Student: The target is a Streptomyces transglycosylase SLT domain-containing protein, or possibly one domain of it: MRRRIRAVFIEAPDRAVAIADCQSFLDPPHILPNINGTRNWGLFQISDARLKELGGTPGKALDPEWNIHAAKRLWSRDRDFGDWPHCDRAFRGSPSPSPSP

The starting binder is an antibody Fv: VH: DVQLQESGPSLVKPSQTLSLTCSVTGDSDEDFLWSWIRKFPGNRLEYMGYVLGDGYTYYNPSLKSRISITRDTSKNQYYLDLNSVTTEDTATYYCANDFFDYWGQGTLVTVSA VL: DIVLTQSPATLSVTPGNSVSLSCRASQSVNIYLHWYQQKSHESPRLLIKFASILESGIPSRFSGSGSGTDFTLSINSVETEDFGMYFCQQVYRTPTTFGGGTKLEIK

The two are predicted to dock like this:
């Protein structure tokens, strides 16, 4: 899965993988319900509203190739991960690993 | 409001295919994920899988080679096929809607020689 | 799969008293936990969604709390119609999973 994400996000391959891992645990059929009765779908947790904008369906969003390319289209609007603010902040705010002994 | 009802045989022989129908009535326009769940003797619940309105299916890995979930949108019906059943598949079978706020009444299926 | 462990397995209570039922997850499920009541020969009835949100039409004596791995269903002043089975369900990871249930019975 990581290799497939990197191949599409050539501008920011490691961050895209980290976002997808944070969003879905890199699990393509991941679906998360929201309190307002909507759902987030697949690797990048694409919302119902974004699916409608992209001309997608829930089933397409659970296909990894479609989901990764949909996420790339969303990223391309501002060339950042602003559509994923929680996971993007978690990636940027991660502490440096402890040195090896 | 949505109403669900399971139907099918109550007795199936080992090695046969268990086939059930979920019939959906009422206002279901907002629901696009339909689930099958079973309850074993002893009150253990197992999630079996779902079908989406666009035909995408998910099957629990525990059942993956034996399960098929299909739909007929013109009849608003959803179907469960479980192949090669054993007595361990004896359970009450339920269908449920997207957010699990509506369930069918359940149908007991006994697998016995 | 995320394992949900409910305790106690059976809880005996005199009507009018209050009870708490426990559900513990093998890993964090955040707030993505639902509670159900199931009486004999009935289908499950959704009581609480997202750990703490009361489903429409459910009496206010029912409440839920918790997040992460530890969750509680509380029933204030138990009524005779409340006796039956109670299940928790996580909807955080696929496949969704259910607890083994707590039987609430008259003391």
């Amino acid at each position: 899965m990581r290799r497939r994400i990197r191949a599409v996000f050539i501008e920011a391959p490691d961050r895209a993988v980290a976002i997808a891992d944070c969003q879905s645990f890199l699990d393509p059929p991941h679906i998360l319900p929201n309190i307002n009765g909507t759902r987030n779908w697949g690797l990048f947790q694409i919302s119902d509203a974004r699916l409608k904008e992209l001309g997608g369906t829930p089933g397409k969003a659970l296909d990894p190739e479609w989901n990764i390319h949909a996420a790339k289209r969303l990223w391309s609007r501002d060339r950042d991960f602003g559509d994923w603010p929680h996971c993007d902040r978690a990636f940027r705010g991660s502490p440096s690993p402890s040195p090896s002994p | 409001d949505v109403q669900l009802q399971e139907s099918g045989p109550s007795l199936v022989k080992p090695s046969q295919t268990l086939s059930l129908t979920c019939s959906v009535t009422g206002d279901s326009d907002e629901d696009f994920l339909w689930s099958w769940i079973r309850k074993f003797p002893g009150n253990r619940l197992e999630y079996m899988g779902y079908v989406l309105g666009d035909g995408y299916t998910y099957y629990n890995p525990s059942l993956k080679s034996r399960i098929s979930i299909t739909r007929d949108t013109s009849k608003n019906q959803y179907y469960l096929d479980l192949n090669s059943v054993t007595t361990e598949d004896t359970a009450t079978y339920y269908c449920a809607n997207d957010f699990f706020d509506y369930w069918g009444q359940g149908t007991l299926v006994t697998v016995s020689a | 799969d995320i394992v949900l462990t409910q305790s106690p397995a059976t809880l005996s209570v005199t009507p009018g008293n209050s009870v708490s039922l426990s559900c513990r997850a093998s890993q964090s499920v955040n707030i993505y936990l639902h509670w159900y009541q199931q009486k004999s020969h009935e289908s499950p009835r959704l009581l609480i969604k997202f750990a703490s949100i009361l489903e429409s039409g459910i009496p206010s004596r029912f409440s839920g709390s918790g997040s992460g791995t530890d969750f509680t269903l509380s029933i204030n002043s138990v009524e005779t119609e409340d006796f039956g089975m109670y299940f928790c369900q996580q909807v955080y990871r696929t496949p969704t999973t259910f607890g083994g249930g707590t039987k609430l019975e008259i003391k």

How does it sit on the target?

Tutor: All structures and binding effects here are computed predictions, not measurements. Numbering is sequential along each chain, with no antibody scheme. The heavy chain's CDR-H2 covers target Pro29, Ile31, Trp41 and the helix around Pro58, while CDR-H3 meets target Arg39. The light chain lies against target Phe25 and the stretch from Leu32 to Ile35.

Student: Heavy Leu52 rests against target Trp41 and Pro58. Estimate whether L52E improves, impairs or maintains binding.

Tutor: It likely impairs binding severely. No reliable bound arrangement emerges, probably because burying a carboxylate against nonpolar rings is costly.

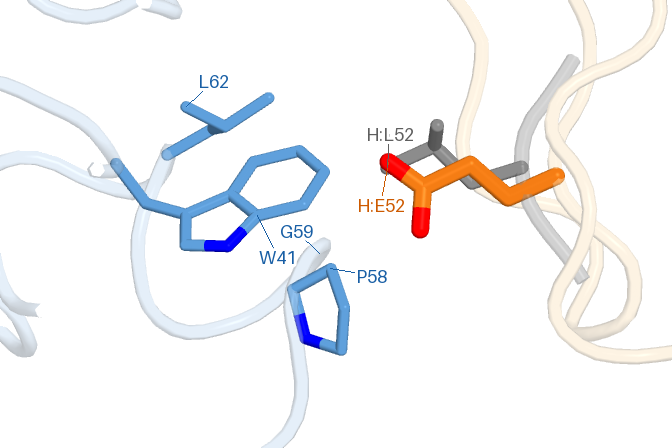
Heavy L52E overlaid on the earlier pose, with the old side chain gray, the new one orange, and target Trp41, Pro58, Gly59 and Leu62 blue. Here and below, any dashes link polar atoms that lie close in one sampled model; the text follows the consensus of the predictions, so the two can differ.

Student: Light Phe50 covers target Pro33, Asn34 and Ile35, and light Arg93 touches target Phe25. Classify light F50Y/R93F as affinity-enhancing, affinity-reducing or neutral.

Tutor: Strongly affinity-reducing, by prediction. Both positions keep their partners, light Tyr50 adds hydrogen bonds to the target backbone at Pro33 and Asn34, and light Thr94 bonds to target His30. These contacts don't explain the loss, and neither edit can be blamed alone.

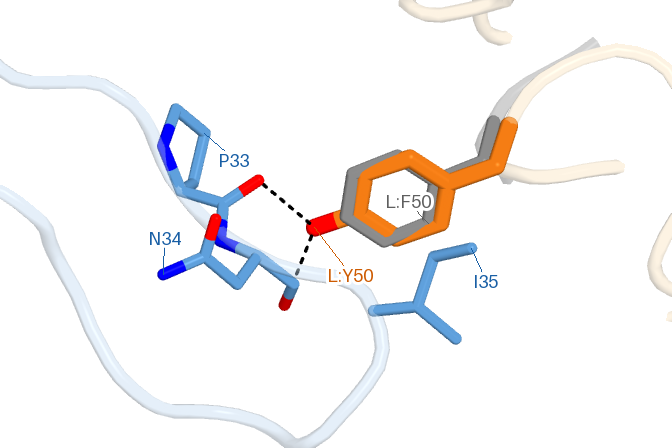
Light F50Y beside target Pro33, Asn34 and Ile35.

Student: Light Tyr32 lies on target Leu32 and Pro33. Does Y32K weaken or strengthen binding?

Tutor: It weakens predicted binding. The lysine still touches target Leu32 and hydrogen-bonds to Asn34 and the Pro33 backbone, while light Ile31 reaches target Ile35. Those bonds may not repay the lost aromatic packing.

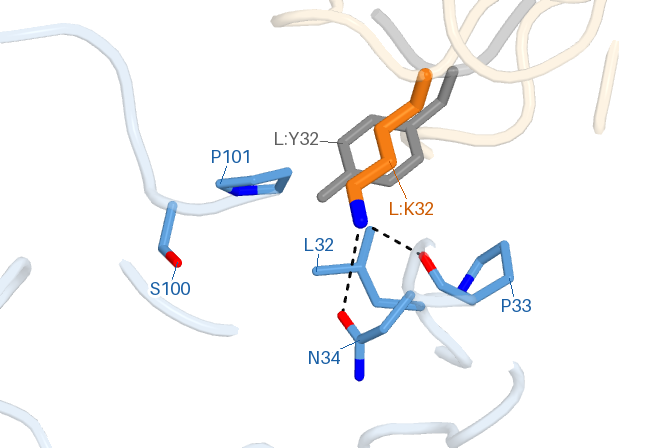
Light Y32K with target Leu32, Pro33 and Asn34.

Student: Back at heavy Leu52, over target Trp41 and Pro58, does L52M tighten or loosen the modelled complex?

Tutor: It loosens the modelled complex. Methionine keeps both partners and adds target Leu62, but heavy Asp54 loses its hydrogen bond to target Thr57. Leucine's branched shape may fit better than a longer, more flexible chain.

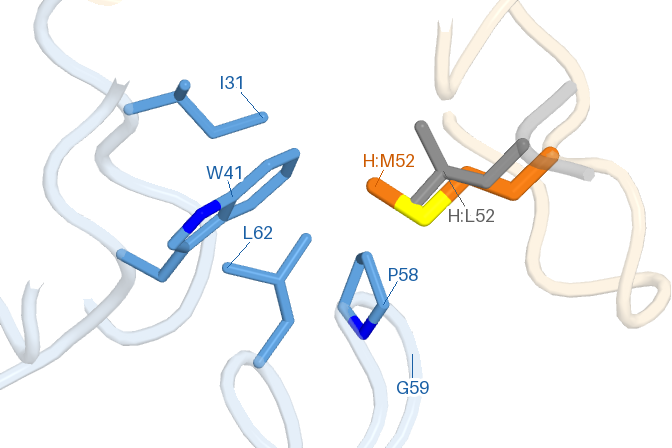
Heavy L52M among target Ile31, Trp41, Pro58 and Leu62.

Student: Heavy Phe99 contacts target Pro33, Gly37 and Arg39, and light Phe50 spans target Pro33 to Ile35. Does heavy F99L/light F50Y tend to improve or spoil binding?

Tutor: It tends to spoil predicted binding. Heavy Leu99 only grazes target Pro33 and Arg39, light Tyr50 again adds its backbone bonds, and light Ile31 meets target Ile35. Lost packing could matter, but so could the tyrosine, now present in two poorer mutants.

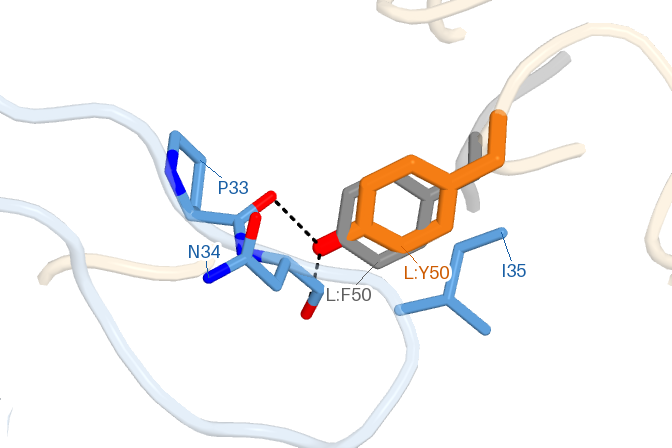
The light F50Y edit of this pair, with target Pro33, Asn34 and Ile35.

Student: Light Ile53 leans on target Ile35. Should the I53T mutant bind worse than the current lead?

Tutor: Yes, it is expected to bind worse, so the starting design stays. Threonine makes no lasting target contact, probably being too short and polar to pair with that isoleucine.

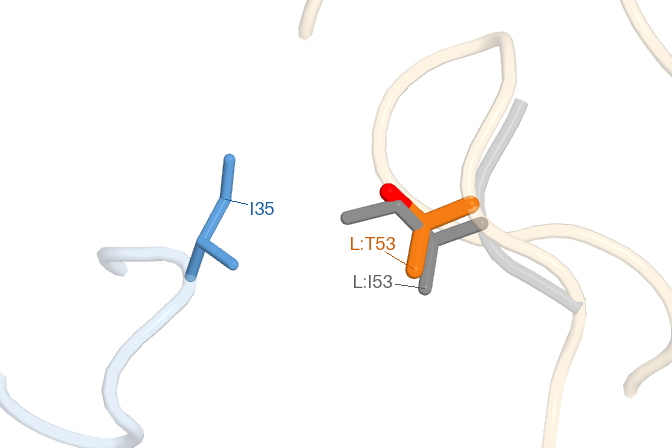
Light I53T and target Ile35.

Student: Heavy Tyr50 touches target Ile31. What is your estimate for Y50F?

Tutor: It likely improves binding, and this mutant becomes the current lead. Phenylalanine keeps target Ile31 and gains Leu62. Removing the hydroxyl plausibly lets the ring settle between these aliphatic side chains.

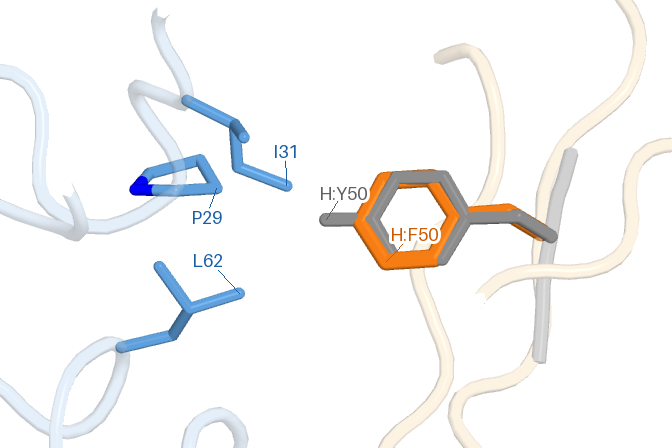
Heavy Y50F with target Pro29, Ile31 and Leu62.

Student: Heavy Phe32 sits against target Pro58. How would you classify F32R?

Tutor: Affinity-enhancing in the model, so it joins heavy Y50F in the current lead. The arginine forms a salt bridge with target Asp48, which apparently outweighs sitting near the like charge of target Arg39. Heavy Asp98 stops packing against that target arginine but keeps its salt bridge.

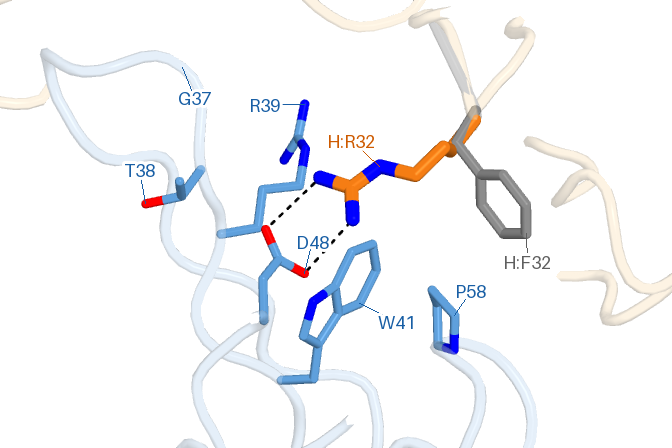
Heavy F32R with target Arg39, Trp41, Asp48 and Pro58.

Student: Heavy Tyr56 covers target Gly59 and Leu62. Does Y56V weaken or strengthen binding?

Tutor: Neither; predicted binding is about steady, and the current lead stands. Valine touches only target Gly59, and heavy Asp54 loses its hydrogen bonds to target Thr57 and the Gly59 backbone. The ring and those bonds seem dispensable.

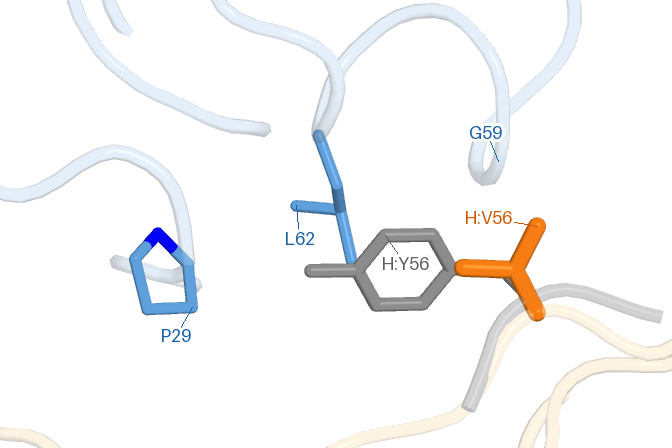
Heavy Y56V with target Pro29, Gly59 and Leu62.

Student: Heavy Arg32 pairs with target Asp48, while heavy Asp98 holds target Arg39 through a salt bridge and a backbone hydrogen bond. Does heavy R32F/D98N tighten or loosen the complex?

Tutor: It loosens the computed complex. Heavy Phe32 rests on target Trp41, and heavy Asn98 scarcely reaches target Arg39. Losing both salt bridges is the likely cause, though the pair undoes an earlier gain, so the share due to D98N is unclear.

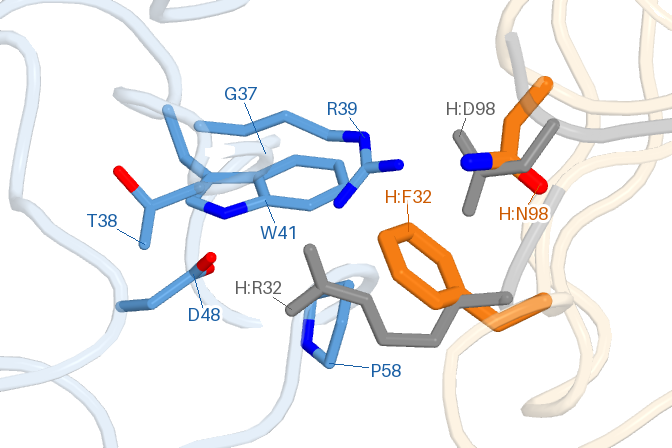
Heavy R32F/D98N with target Arg39, Trp41, Asp48 and Pro58.

Student: Light Phe50 lies along target Pro33, Asn34 and Ile35. Does F50W tend to improve or spoil binding?

Tutor: It seems to do neither in the model, and isn't kept. Tryptophan retains those contacts and hydrogen-bonds to the target Pro33 backbone, while light Thr94 settles against target Pro29. There appears to be room for a larger ring, but little reward.

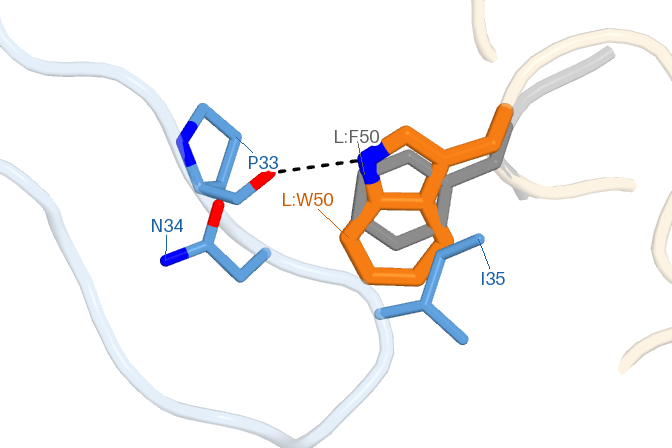
Light F50W beside target Pro33, Asn34 and Ile35.

Student: Heavy Phe99 meets target Pro33, Gly37 and Arg39. Should F99D bind worse than the current lead?

Tutor: No, it is predicted to bind about the same, and phenylalanine stays. Aspartate gives up the packing for a salt bridge with target Arg39, perhaps an even trade.

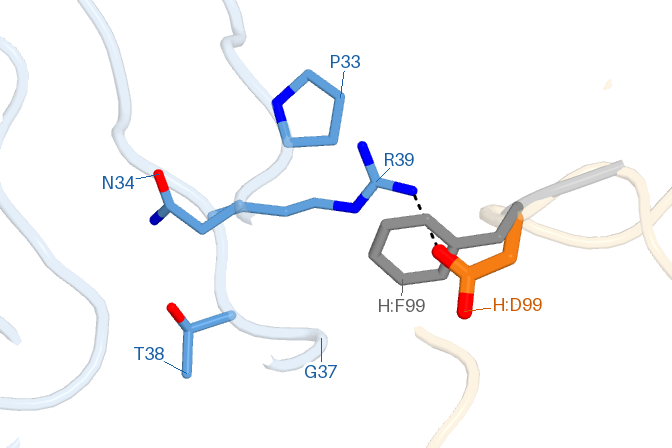
Heavy F99D with target Pro33, Gly37 and Arg39.

Student: Heavy Leu52 contacts target Trp41 and Pro58, and light Tyr92 contacts target Phe25 and Leu32. Estimate the effect of heavy L52M/light Y92H.

Tutor: It likely impairs binding greatly. Light His92 keeps only target Phe25. Heavy Met52 adds target Gly59, and heavy Asp31 and Leu33 reach target Pro58 and Trp41 respectively, but the heavy Arg32 salt bridge and heavy Asp54 hydrogen bonds disappear. L52M alone is unfavorable in the starting design, and thinner light-chain packing may compound that.

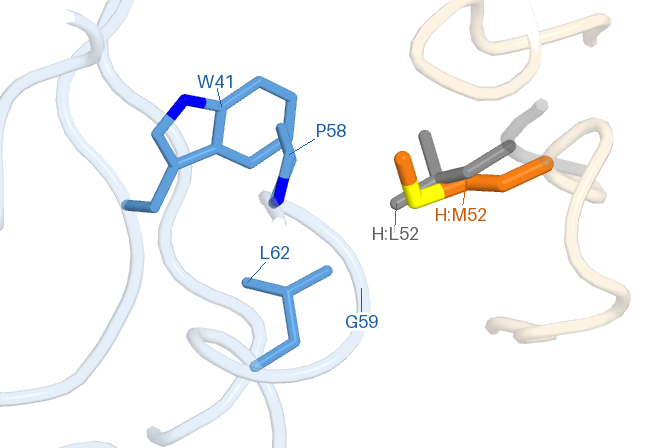
Heavy L52M with target Trp41, Pro58, Gly59 and Leu62.

Student: Light Ile31 only brushes target Ile35. Is I31D affinity-enhancing, affinity-reducing or neutral?

Tutor: Neutral by prediction, leaving the current lead unchanged. Aspartate finds no stable partner, and this peripheral position probably has little to lose.

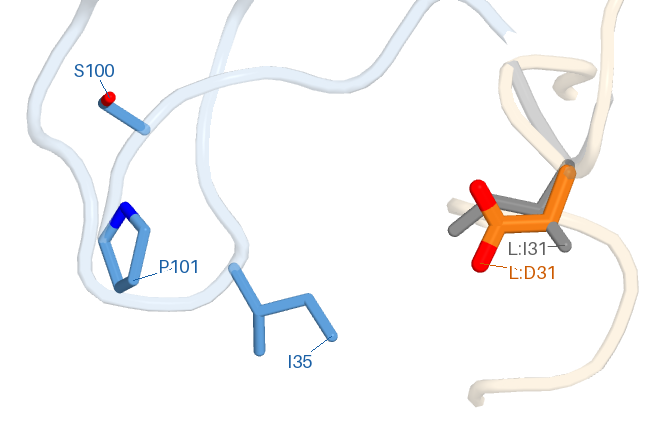
Light I31D with target Ile35, Ser100 and Pro101.

Student: Heavy Tyr56 rests on target Gly59 and Leu62, while light Thr94 skims target Asp27, Pro29, His30 and Ile31. Does heavy Y56V/light T94N weaken or strengthen binding?

Tutor: It strengthens predicted binding, and both edits enter the current lead. Light Asn94 hydrogen-bonds to target Asp27 and the Pro29 backbone, and heavy Val56 keeps both helix contacts. Heavy Asp31 gains a backbone hydrogen bond to target Arg39 and touches target Pro58, while heavy Arg32 loses its salt bridge and heavy Asp54 its hydrogen bonds. Since Y56V alone is neutral, the asparagine's longer polar reach probably supplies the gain, possibly helped by the valine.

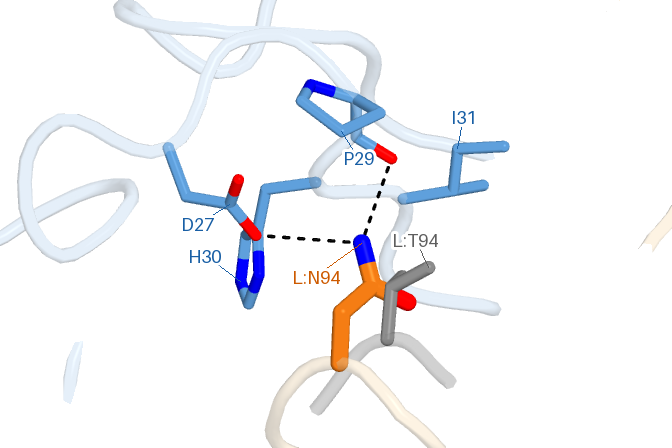
Light T94N with target Asp27, Pro29, His30 and Ile31.

Student: Heavy Tyr58 lies against target Pro29, and light Tyr32 against target Leu32. Does heavy Y58E/light Y32P tighten or loosen the complex?

Tutor: It loosens the modelled complex drastically, leaving no trustworthy pose. Glutamate would put charge against a nonpolar ring, and proline may distort CDR-L1, but their effects can't be separated.

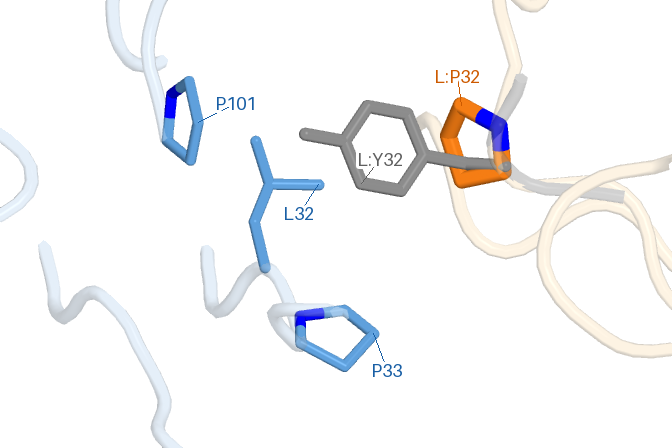
Light Y32P overlaid on the earlier pose, with target Leu32, Pro33 and Pro101.

Student: Which design is best overall?

Tutor: The one carrying heavy F32R/Y50F/Y56V and light T94N. It is predicted to bind far better than the start, with a confidently modelled interface: VH: DVQLQESGPSLVKPSQTLSLTCSVTGDSDEDRLWSWIRKFPGNRLEYMGFVLGDGVTYYNPSLKSRISITRDTSKNQYYLDLNSVTTEDTATYYCANDFFDYWGQGTLVTVSA VL: DIVLTQSPATLSVTPGNSVSLSCRASQSVNIYLHWYQQKSHESPRLLIKFASILESGIPSRFSGSGSGTDFTLSINSVETEDFGMYFCQQVYRNPTTFGGGTKLEIK

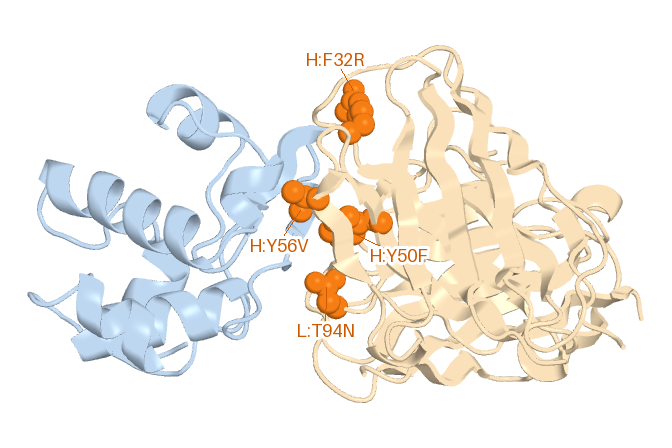
The whole final complex, with the target pale blue, the binder pale orange and the side chains changed from the start as orange spheres.

Student: What does this target want from a binder?

Tutor: The predictions favor well-fitted nonpolar side chains: heavy Phe50 against target Ile31 and Leu62, heavy Leu52 against target Trp41 and Pro58, and light Ile53 against target Ile35. Along target Leu32 to Ile35, they favor rings, with tyrosine at light 32 and phenylalanine or tryptophan at light 50.

Among polar residues, they favor light Asn94 facing target Asp27, and probably heavy Asp98 facing target Arg39. Heavy Arg32 is also favored, although its bridge to target Asp48 is absent from the final model. Heavy 56 tolerates valine, and heavy 99 and light 31 tolerate aspartate.

They argue against glutamate or methionine at heavy 52, lysine at light 32 and threonine at light 53. Light F50Y, light Y32P and heavy Y58E are suspect, but only on the evidence of paired edits. Extra hydrogen bonds alone are a poor guide, since several mutants gain them and still lose predicted affinity.